User: The target is a DUF4314 domain-containing protein from a Planctomycetaceae bacterium.

Target sequence: MAKRKAKPSSGDRVVMRDGATMPEFDSLPIGGWSGMVMEVQGRGAAQKIILEWDAATLDKMPAEYQAHCESQGLFHGYACIPLDDVELGED

Starting binder: MSRVERHVERLSPERRRRGERWFRYLARRDLSEEEVREVLRHIVRSRRGDYPELSDEEIEELTEYALERVLELRAAQ

A model of the two together, with the target as the first chain:
Amino acid sequence: MAKRKAKPSSGDRVVMRDGATMPEFDSLPIGGWSGMVMEVQGRGAAQKIILEWDAATLDKMPAEYQAHCESQGLFHGYACIPLDDVELGED
Amino acid sequence: MSRVERHVERLSPERRRRGERWFRYLARRDLSEEEVREVLRHIVRSRRGDYPELSDEEIEELTEYALERVLELRAAQ
Repeated sequence: MAKRKAKPSSGDRVVMRDGATMPEFDSLPIGGWSGMVMEVQGRGAAQKIILEWDAATLDKMPAEYQAHCESQGLFHGYACIPLDDVELGED
Repeated sequence: MSRVERHVERLSPERRRRGERWFRYLARRDLSEEEVREVLRHIVRSRRGDYPELSDEEIEELTEYALERVLELRAAQ
């Protein structure tokens, strides 16, 4: 039953689907990146989440993306991702 | 009263609780004041469509309001 959740909610562990790219940094593939949902925003097909990347993702995160975030005044440890690019994690 | 202050006063209970959850969470993280500001900016900007009445300058003002709330919680520990 637990694996039948239709969509992620706050506190859930999630993984980015194959083929997903970083919003506003489209050259960066993020398939397989993982983290915890902090908040679900919006309704319907426009839904997105704010998530906190986990340590494994931070360890592999490219430095050029981190520098890009800094140039935009944004901390790279969090991201806002379309819900369609996100899957519930197993753990 | 500014539009930002009016916006904050009119938050639904659910939205106020979400904001306060973020403030408590960030107050406990080992992040610099600037890093906290950057997380809050990301959150506020991700909700941009929820604030159609606020200018871009007022969106940054909302970010600073939120930062003050986090810093107050840190000082209270």

Advisor: All structures and mutation effects discussed here come from computational predictions, not measurements.

User: If the binder's Arg41→Tyr/Ile43→Leu/Ser46→Asn variant were made, would it lose grip on the target?

Advisor: Yes, its predicted grip loosens drastically. In the starting binder, all three sit in helix 3: Arg41 hydrogen-bonds to the backbone of target Gly73, Ile43 rests against target Ile50, and Ser46 hydrogen-bonds to target Gln41 and Lys48. The candidate cannot be placed reliably, so no single mutation can be blamed. The starting design remains the template, the best so far.

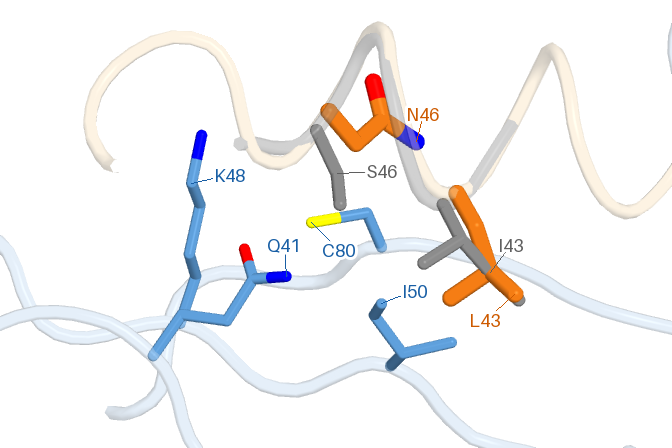
Ser46→Asn and Ile43→Leu overlaid on the earlier pose near target Gln41, Lys48, Ile50 and Cys80, with old side chains gray, new ones orange and target residues blue. Each close-up shows one of several predicted models, with close polar atoms joined by dashes; only those that persist from model to model count as bonds in the text.

User: Will the target be bound less tightly after Glu38→Arg?

Advisor: No, more tightly in the model. Like the glutamate, this helix 3 arginine lies along target Gly73, Leu74 and Phe75, but it also reaches target Glu70 and hydrogen-bonds to its backbone. A positive charge probably suits that acidic neighbor better. This becomes the template.

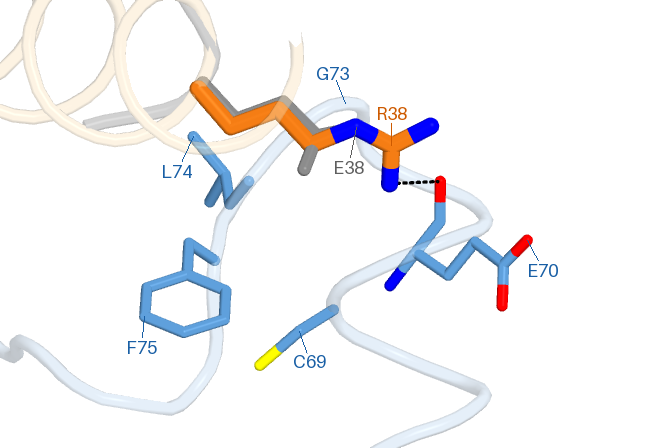
Glu38→Arg beside target Glu70, Gly73, Leu74 and Phe75.

User: Does Arg18→Gly/Gly19→Leu/Ile43→Val enhance binding?

Advisor: No, it sharply reduces predicted binding. In the template's helix 2, Arg18 only grazes target Val40 and Gly19 makes no lasting contact. Valine might shorten the binder's reach to target Ile50, but without a dependable pose the cause is unclear. The template stays.

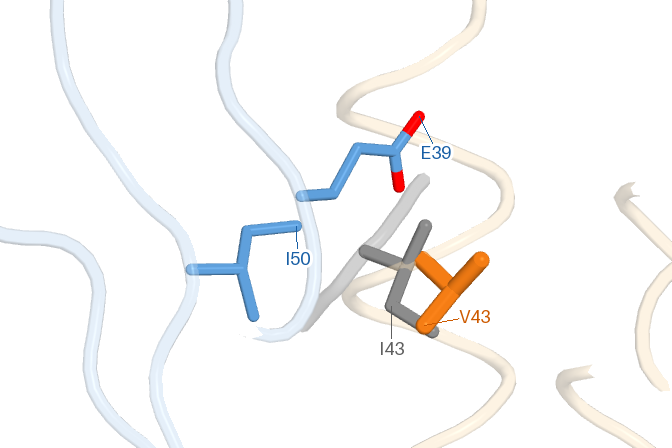
Ile43→Val near target Glu39 and Ile50.

User: Is Asp50→Leu worth synthesizing if my goal is tighter binding?

Advisor: No, it is predicted to bind worse. Asp50, in helix 3, has no steady target partner, and leucine merely brushes target Gly42. Meanwhile, binder Arg38 and Ser46 lose their hydrogen bonds to target Glu70 and Lys48, suggesting an indirect disturbance. Asp50 stays.

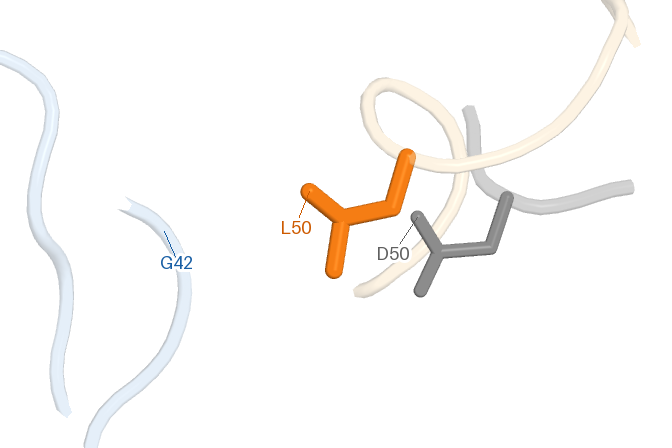
Asp50→Leu near target Gly42.

User: What is the expected binding outcome of Tyr25→Lys?

Advisor: Probably much diminished binding. Tyr25, in helix 2, leans on target Met38 and hydrogen-bonds to target Glu52. Lysine still touches Met38 and bonds to its backbone, but the Glu52 link disappears, as does binder Arg38's bond to target Glu70. Those losses may outweigh the gain, and the template is unchanged.

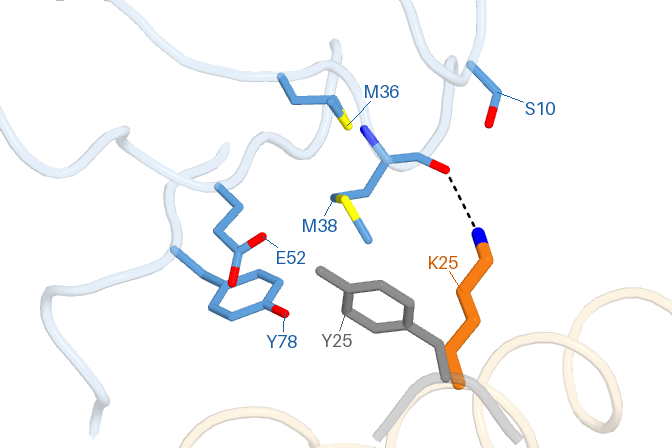
Tyr25→Lys among target Ser10, Met38, Glu52 and Tyr78.

User: Would the Arg18→Gly/Trp22→Phe/Tyr25→Lys variant lose grip?

Advisor: No, its modelled grip tightens. Phe22 gives up tryptophan's hydrogen bond to target Glu39 and contact with target Tyr78, but nestles against target Met38, Glu39 and Ile50. Lys25 now also hydrogen-bonds to target Ser10, and both it and binder Arg21 form salt bridges with Glu39. Since Lys25 alone scores poorly, its value apparently depends on its neighbors; smaller residues at 18 and 22 may let helix 2 settle differently. All three enter the template.

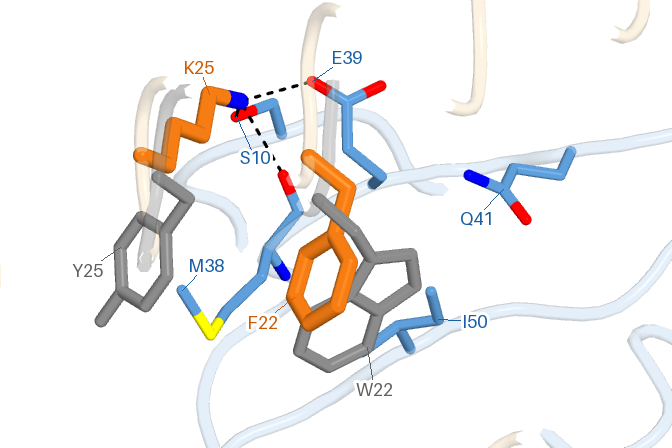
Trp22→Phe and Tyr25→Lys near target Ser10, Met38, Glu39 and Ile50, with the old binder overlaid on the new pose.

User: Will the target be held less tightly after Arg15→Gln/Gly19→Leu/Arg47→Asn?

Advisor: No, the prediction is tighter binding. Position 15 stays clear of the target, and 19 still only skims target Gln41. In helix 3, Asn47 trades arginine's contacts with target Gln41 and Cys80 for a hydrogen bond to target Lys48, where a neutral amide may suit better than another positive charge. Binder Leu26 and Leu31 gain contacts with target Tyr78 and Phe75, respectively. The three carry forward, their individual contributions unresolved.

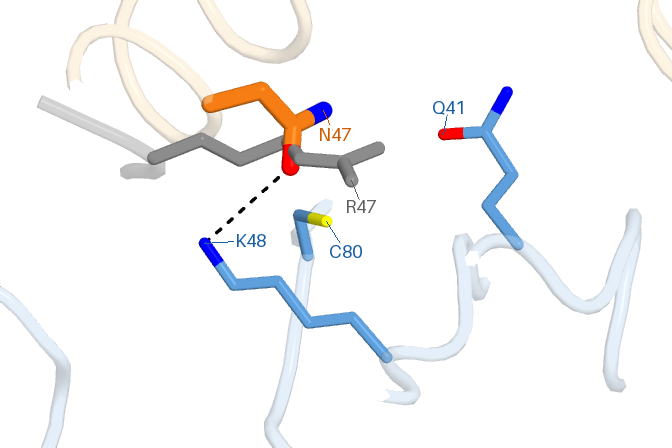
Arg47→Asn beside target Gln41, Lys48 and Cys80.

User: Does Gly18→Ala/Phe22→Trp/Glu35→Trp enhance binding?

Advisor: No, it reduces computed binding. Ala18 gains contact with target Glu39, and Trp35, in helix 3, touches target Phe75 as glutamate does. But Trp22 loses target Met38, and binder Leu26 and Leu31 leave target Tyr78 and Phe75. The added bulk may unseat this face. The template stands.

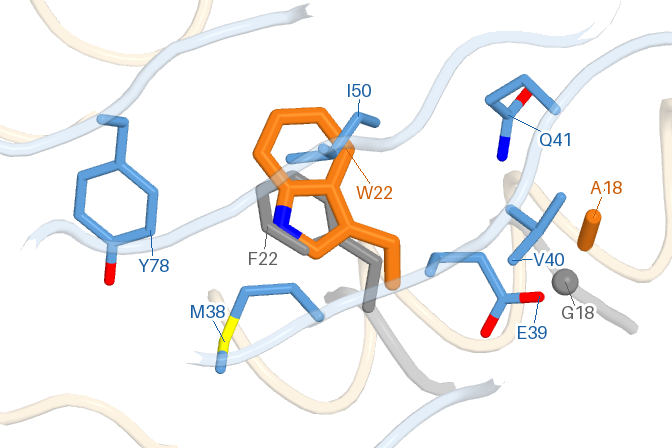
Phe22→Trp and Gly18→Ala near target Met38, Glu39, Ile50 and Tyr78.

User: Is Ile43→Glu worth making for tighter binding?

Advisor: No, expect it to bind worse. Glutamate keeps isoleucine's contact with target Ile50, reaches target Cys80 and hydrogen-bonds to target Gln41. Despite those additions, shielding a charge from water beside hydrophobic residues is probably costly. Ile43 stays.

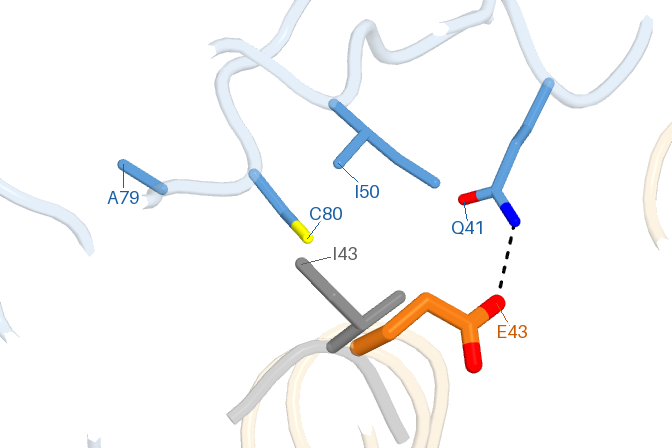
Ile43→Glu among target Gln41, Ile50 and Cys80.

User: What outcome is expected from Leu19→Gln/Leu26→Ile/Leu31→Val?

Advisor: Probably diminished binding. Ile26, in helix 2, still meets target Tyr78, but Gln19 loses a faint touch on target Gln41, and the shorter Val31, in the loop after that helix, no longer reaches target Phe75. Reduced hydrophobic coverage is a plausible cause. The template keeps its leucines.

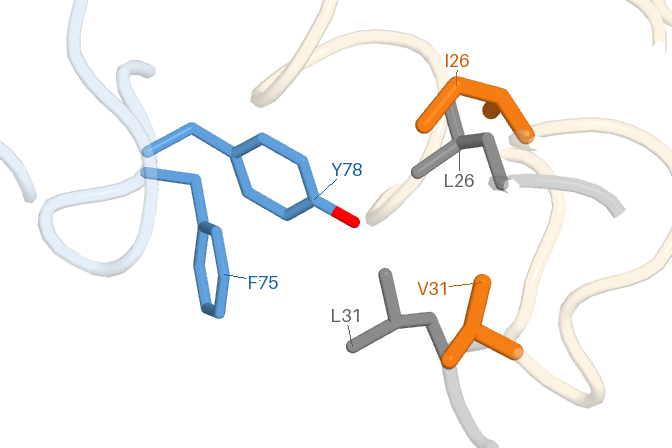
Leu26→Ile and Leu31→Val beside target Phe75 and Tyr78.

User: Would His7→Ala/His42→Gly loosen the binder's grip?

Advisor: No, the predicted grip tightens. Position 7, in helix 1, is off the interface. His42, in helix 3, touches target Leu74 and hydrogen-bonds to the backbone of target Phe75, while glycine makes only glancing contact. However, binder Leu31 gains target Tyr78, Ile43 gains target Cys80, and Glu14 forms a salt bridge with target Arg43. Removing the ring may allow a closer fit, though neither mutation is tested alone. Both join the template.

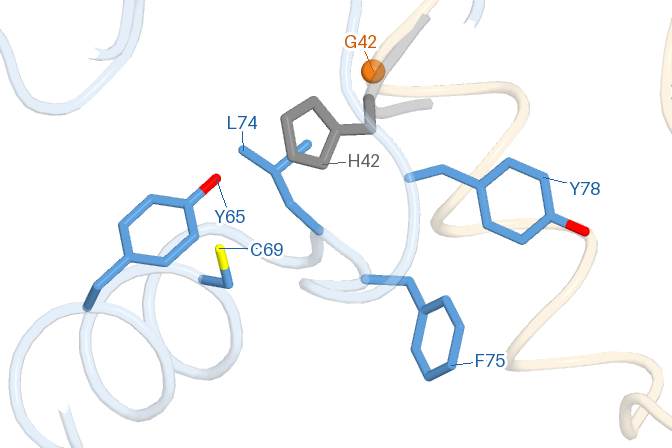
His42→Gly near target Tyr65, Leu74, Phe75 and Tyr78.

User: Will binding be less tight after Phe22→Trp/Ile43→Val/Asn47→Met?

Advisor: Yes, less tight in the model. Trp22 adds contact with target Tyr78 and a hydrogen bond to target Glu39, but binder Leu26 and Leu31 lose Tyr78. Val43 falls short of target Cys80, and Met47 lacks asparagine's hydrogen bonds to target Gln41 and Lys48. Any of these could contribute. The template stays.

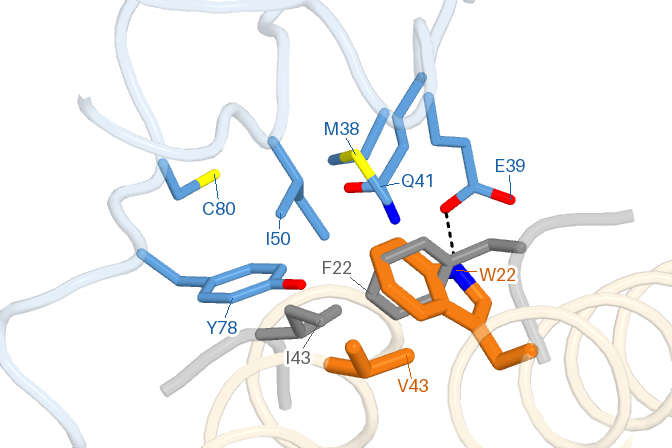
Phe22→Trp and Ile43→Val near target Met38, Glu39, Ile50, Tyr78 and Cys80.

User: Does Glu14→Arg/Leu31→Met/Arg38→Leu improve binding?

Advisor: No, predicted binding falls. Met31 preserves leucine's contacts, but Arg14, in helix 2, replaces the salt bridge to target Arg43 with like charges side by side. Leu38 still covers target Leu74 and Phe75, yet cannot form the salt bridge that the template's Arg38 now makes with target Glu70. Poorer charge matching is the likely cause, and none is kept.

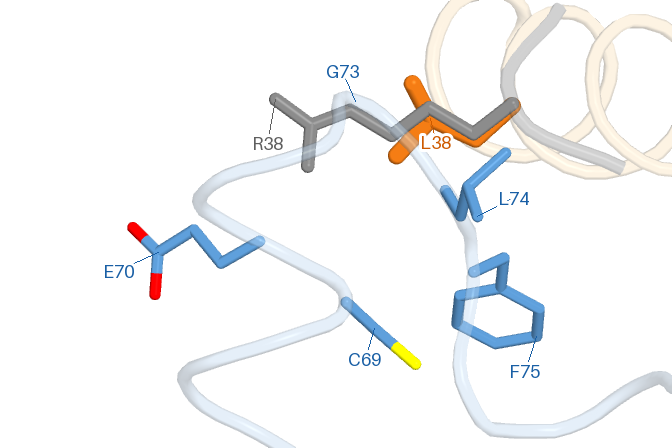
Arg38→Leu beside target Glu70, Gly73, Leu74 and Phe75.

User: Is Leu19→Arg/Phe22→Pro worth synthesizing for a tighter binder?

Advisor: No, the model suggests weaker binding. Arg19 loses the light contact with target Gln41, and Pro22 keeps target Glu39 and Ile50 but loses target Met38. Proline also lacks the backbone hydrogen a helix needs, so it may strain helix 2. The template is retained.

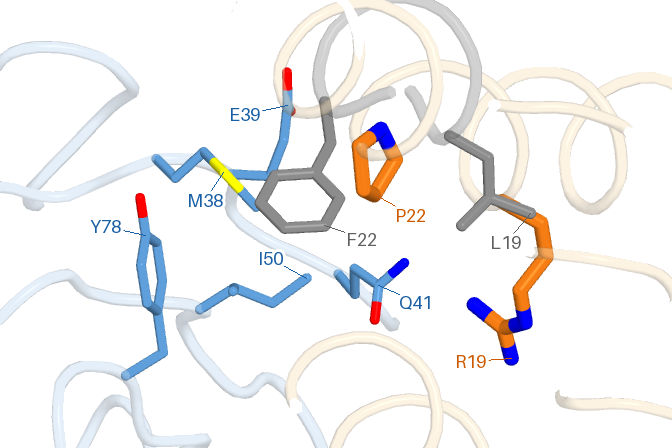
Phe22→Pro and Leu19→Arg near target Met38, Glu39, Gln41 and Ile50.

User: What should I expect from Arg38→Gln/Arg41→Ile/Ile43→Ala?

Advisor: Weaker predicted binding. Gln38 forfeits the salt bridge to target Glu70, Ile41 keeps target Leu74 but loses the hydrogen bond to target Gly73, and Ala43 scarcely reaches target Ile50 and Cys80. Each plausibly loosens helix 3, so the template stays.

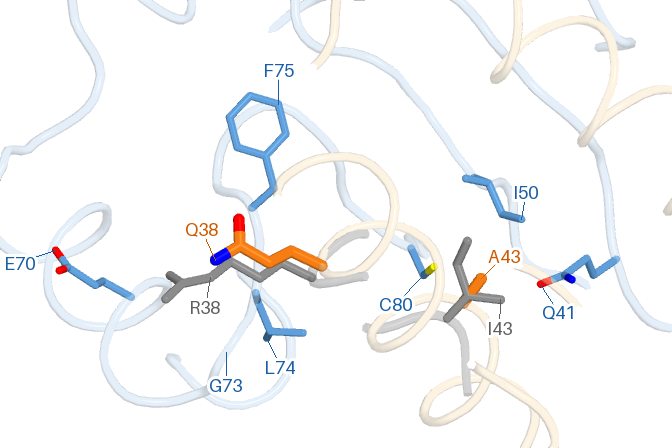
Arg38→Gln and Ile43→Ala near target Ile50, Glu70, Leu74, Phe75 and Cys80.

User: Would the Arg38→Lys variant lose grip?

Advisor: No, its predicted grip stays about the same. Lysine preserves both the salt bridge to target Glu70 and the contacts with target Gly73, Leu74 and Phe75, suggesting that either long, positive side chain serves. The template keeps arginine.

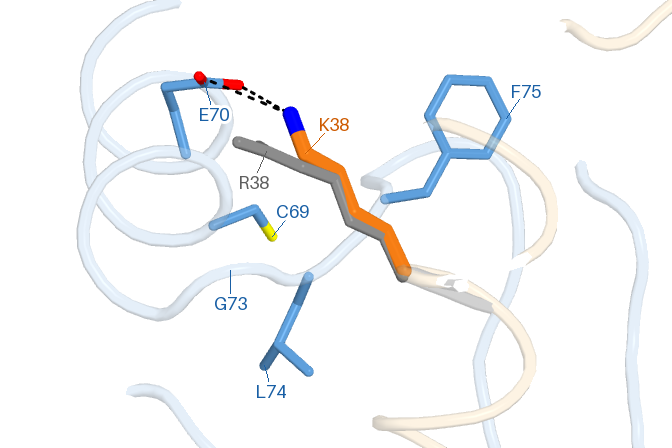
Arg38→Lys beside target Glu70, Gly73, Leu74 and Phe75.

User: Which design is best overall, and what does this target want?

Advisor: The best carries His7→Ala/Arg15→Gln/Arg18→Gly/Gly19→Leu/Trp22→Phe/Tyr25→Lys/Glu38→Arg/His42→Gly/Arg47→Asn. It has a confidently modelled interface and is predicted to bind far better than the start.

Its sequence: MSRVERAVERLSPEQRRGLERFFRKLARRDLSEEEVRRVLRGIVRSNRGDYPELSDEEIEELTEYALERVLELRAAQ

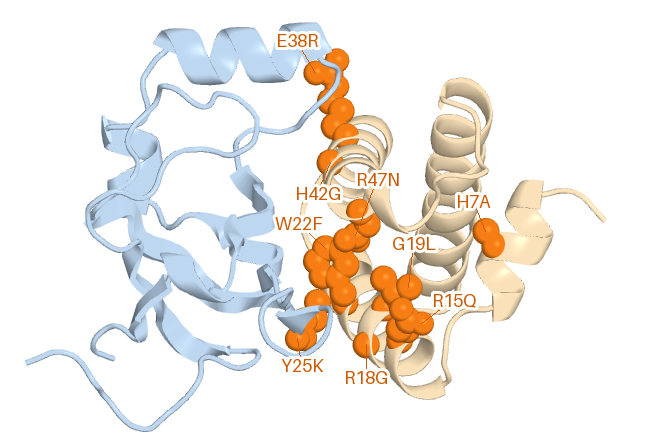
The final complex, with the target pale blue, the binder pale orange and side chains that differ from the start as orange spheres.

The predictions favor a hydrophobic center: binder Phe22 against target Met38 and Ile50, Ile43 against target Ile50 and Cys80, and Leu26, Leu31 and Val39 over the patch formed by target Phe75 and Tyr78.

Around it, they favor matched charges: arginine or lysine at binder position 38 for target Glu70, Glu14 for target Arg43, and Arg21 and Arg29 for target Glu39 and Glu52. Hydrogen bonds run from binder Lys25 to target Ser10 and Met38, from Arg41 and Arg45 to the target's Gly73 and Gln72 backbone, and from Ser46 and Asn47 to target Lys48. Glycines at binder positions 18 and 42 may make room, although that evidence comes from combined mutations.

The predictions disfavor glutamate at binder position 43, leucine at 50, and Lys25 without its accompanying helix 2 changes. With less certainty, because other mutations come along, they argue against tryptophan or proline at 22 in the later templates, shorter side chains at 31 or 43, a positive charge at 14, and losing the positive charge at 38.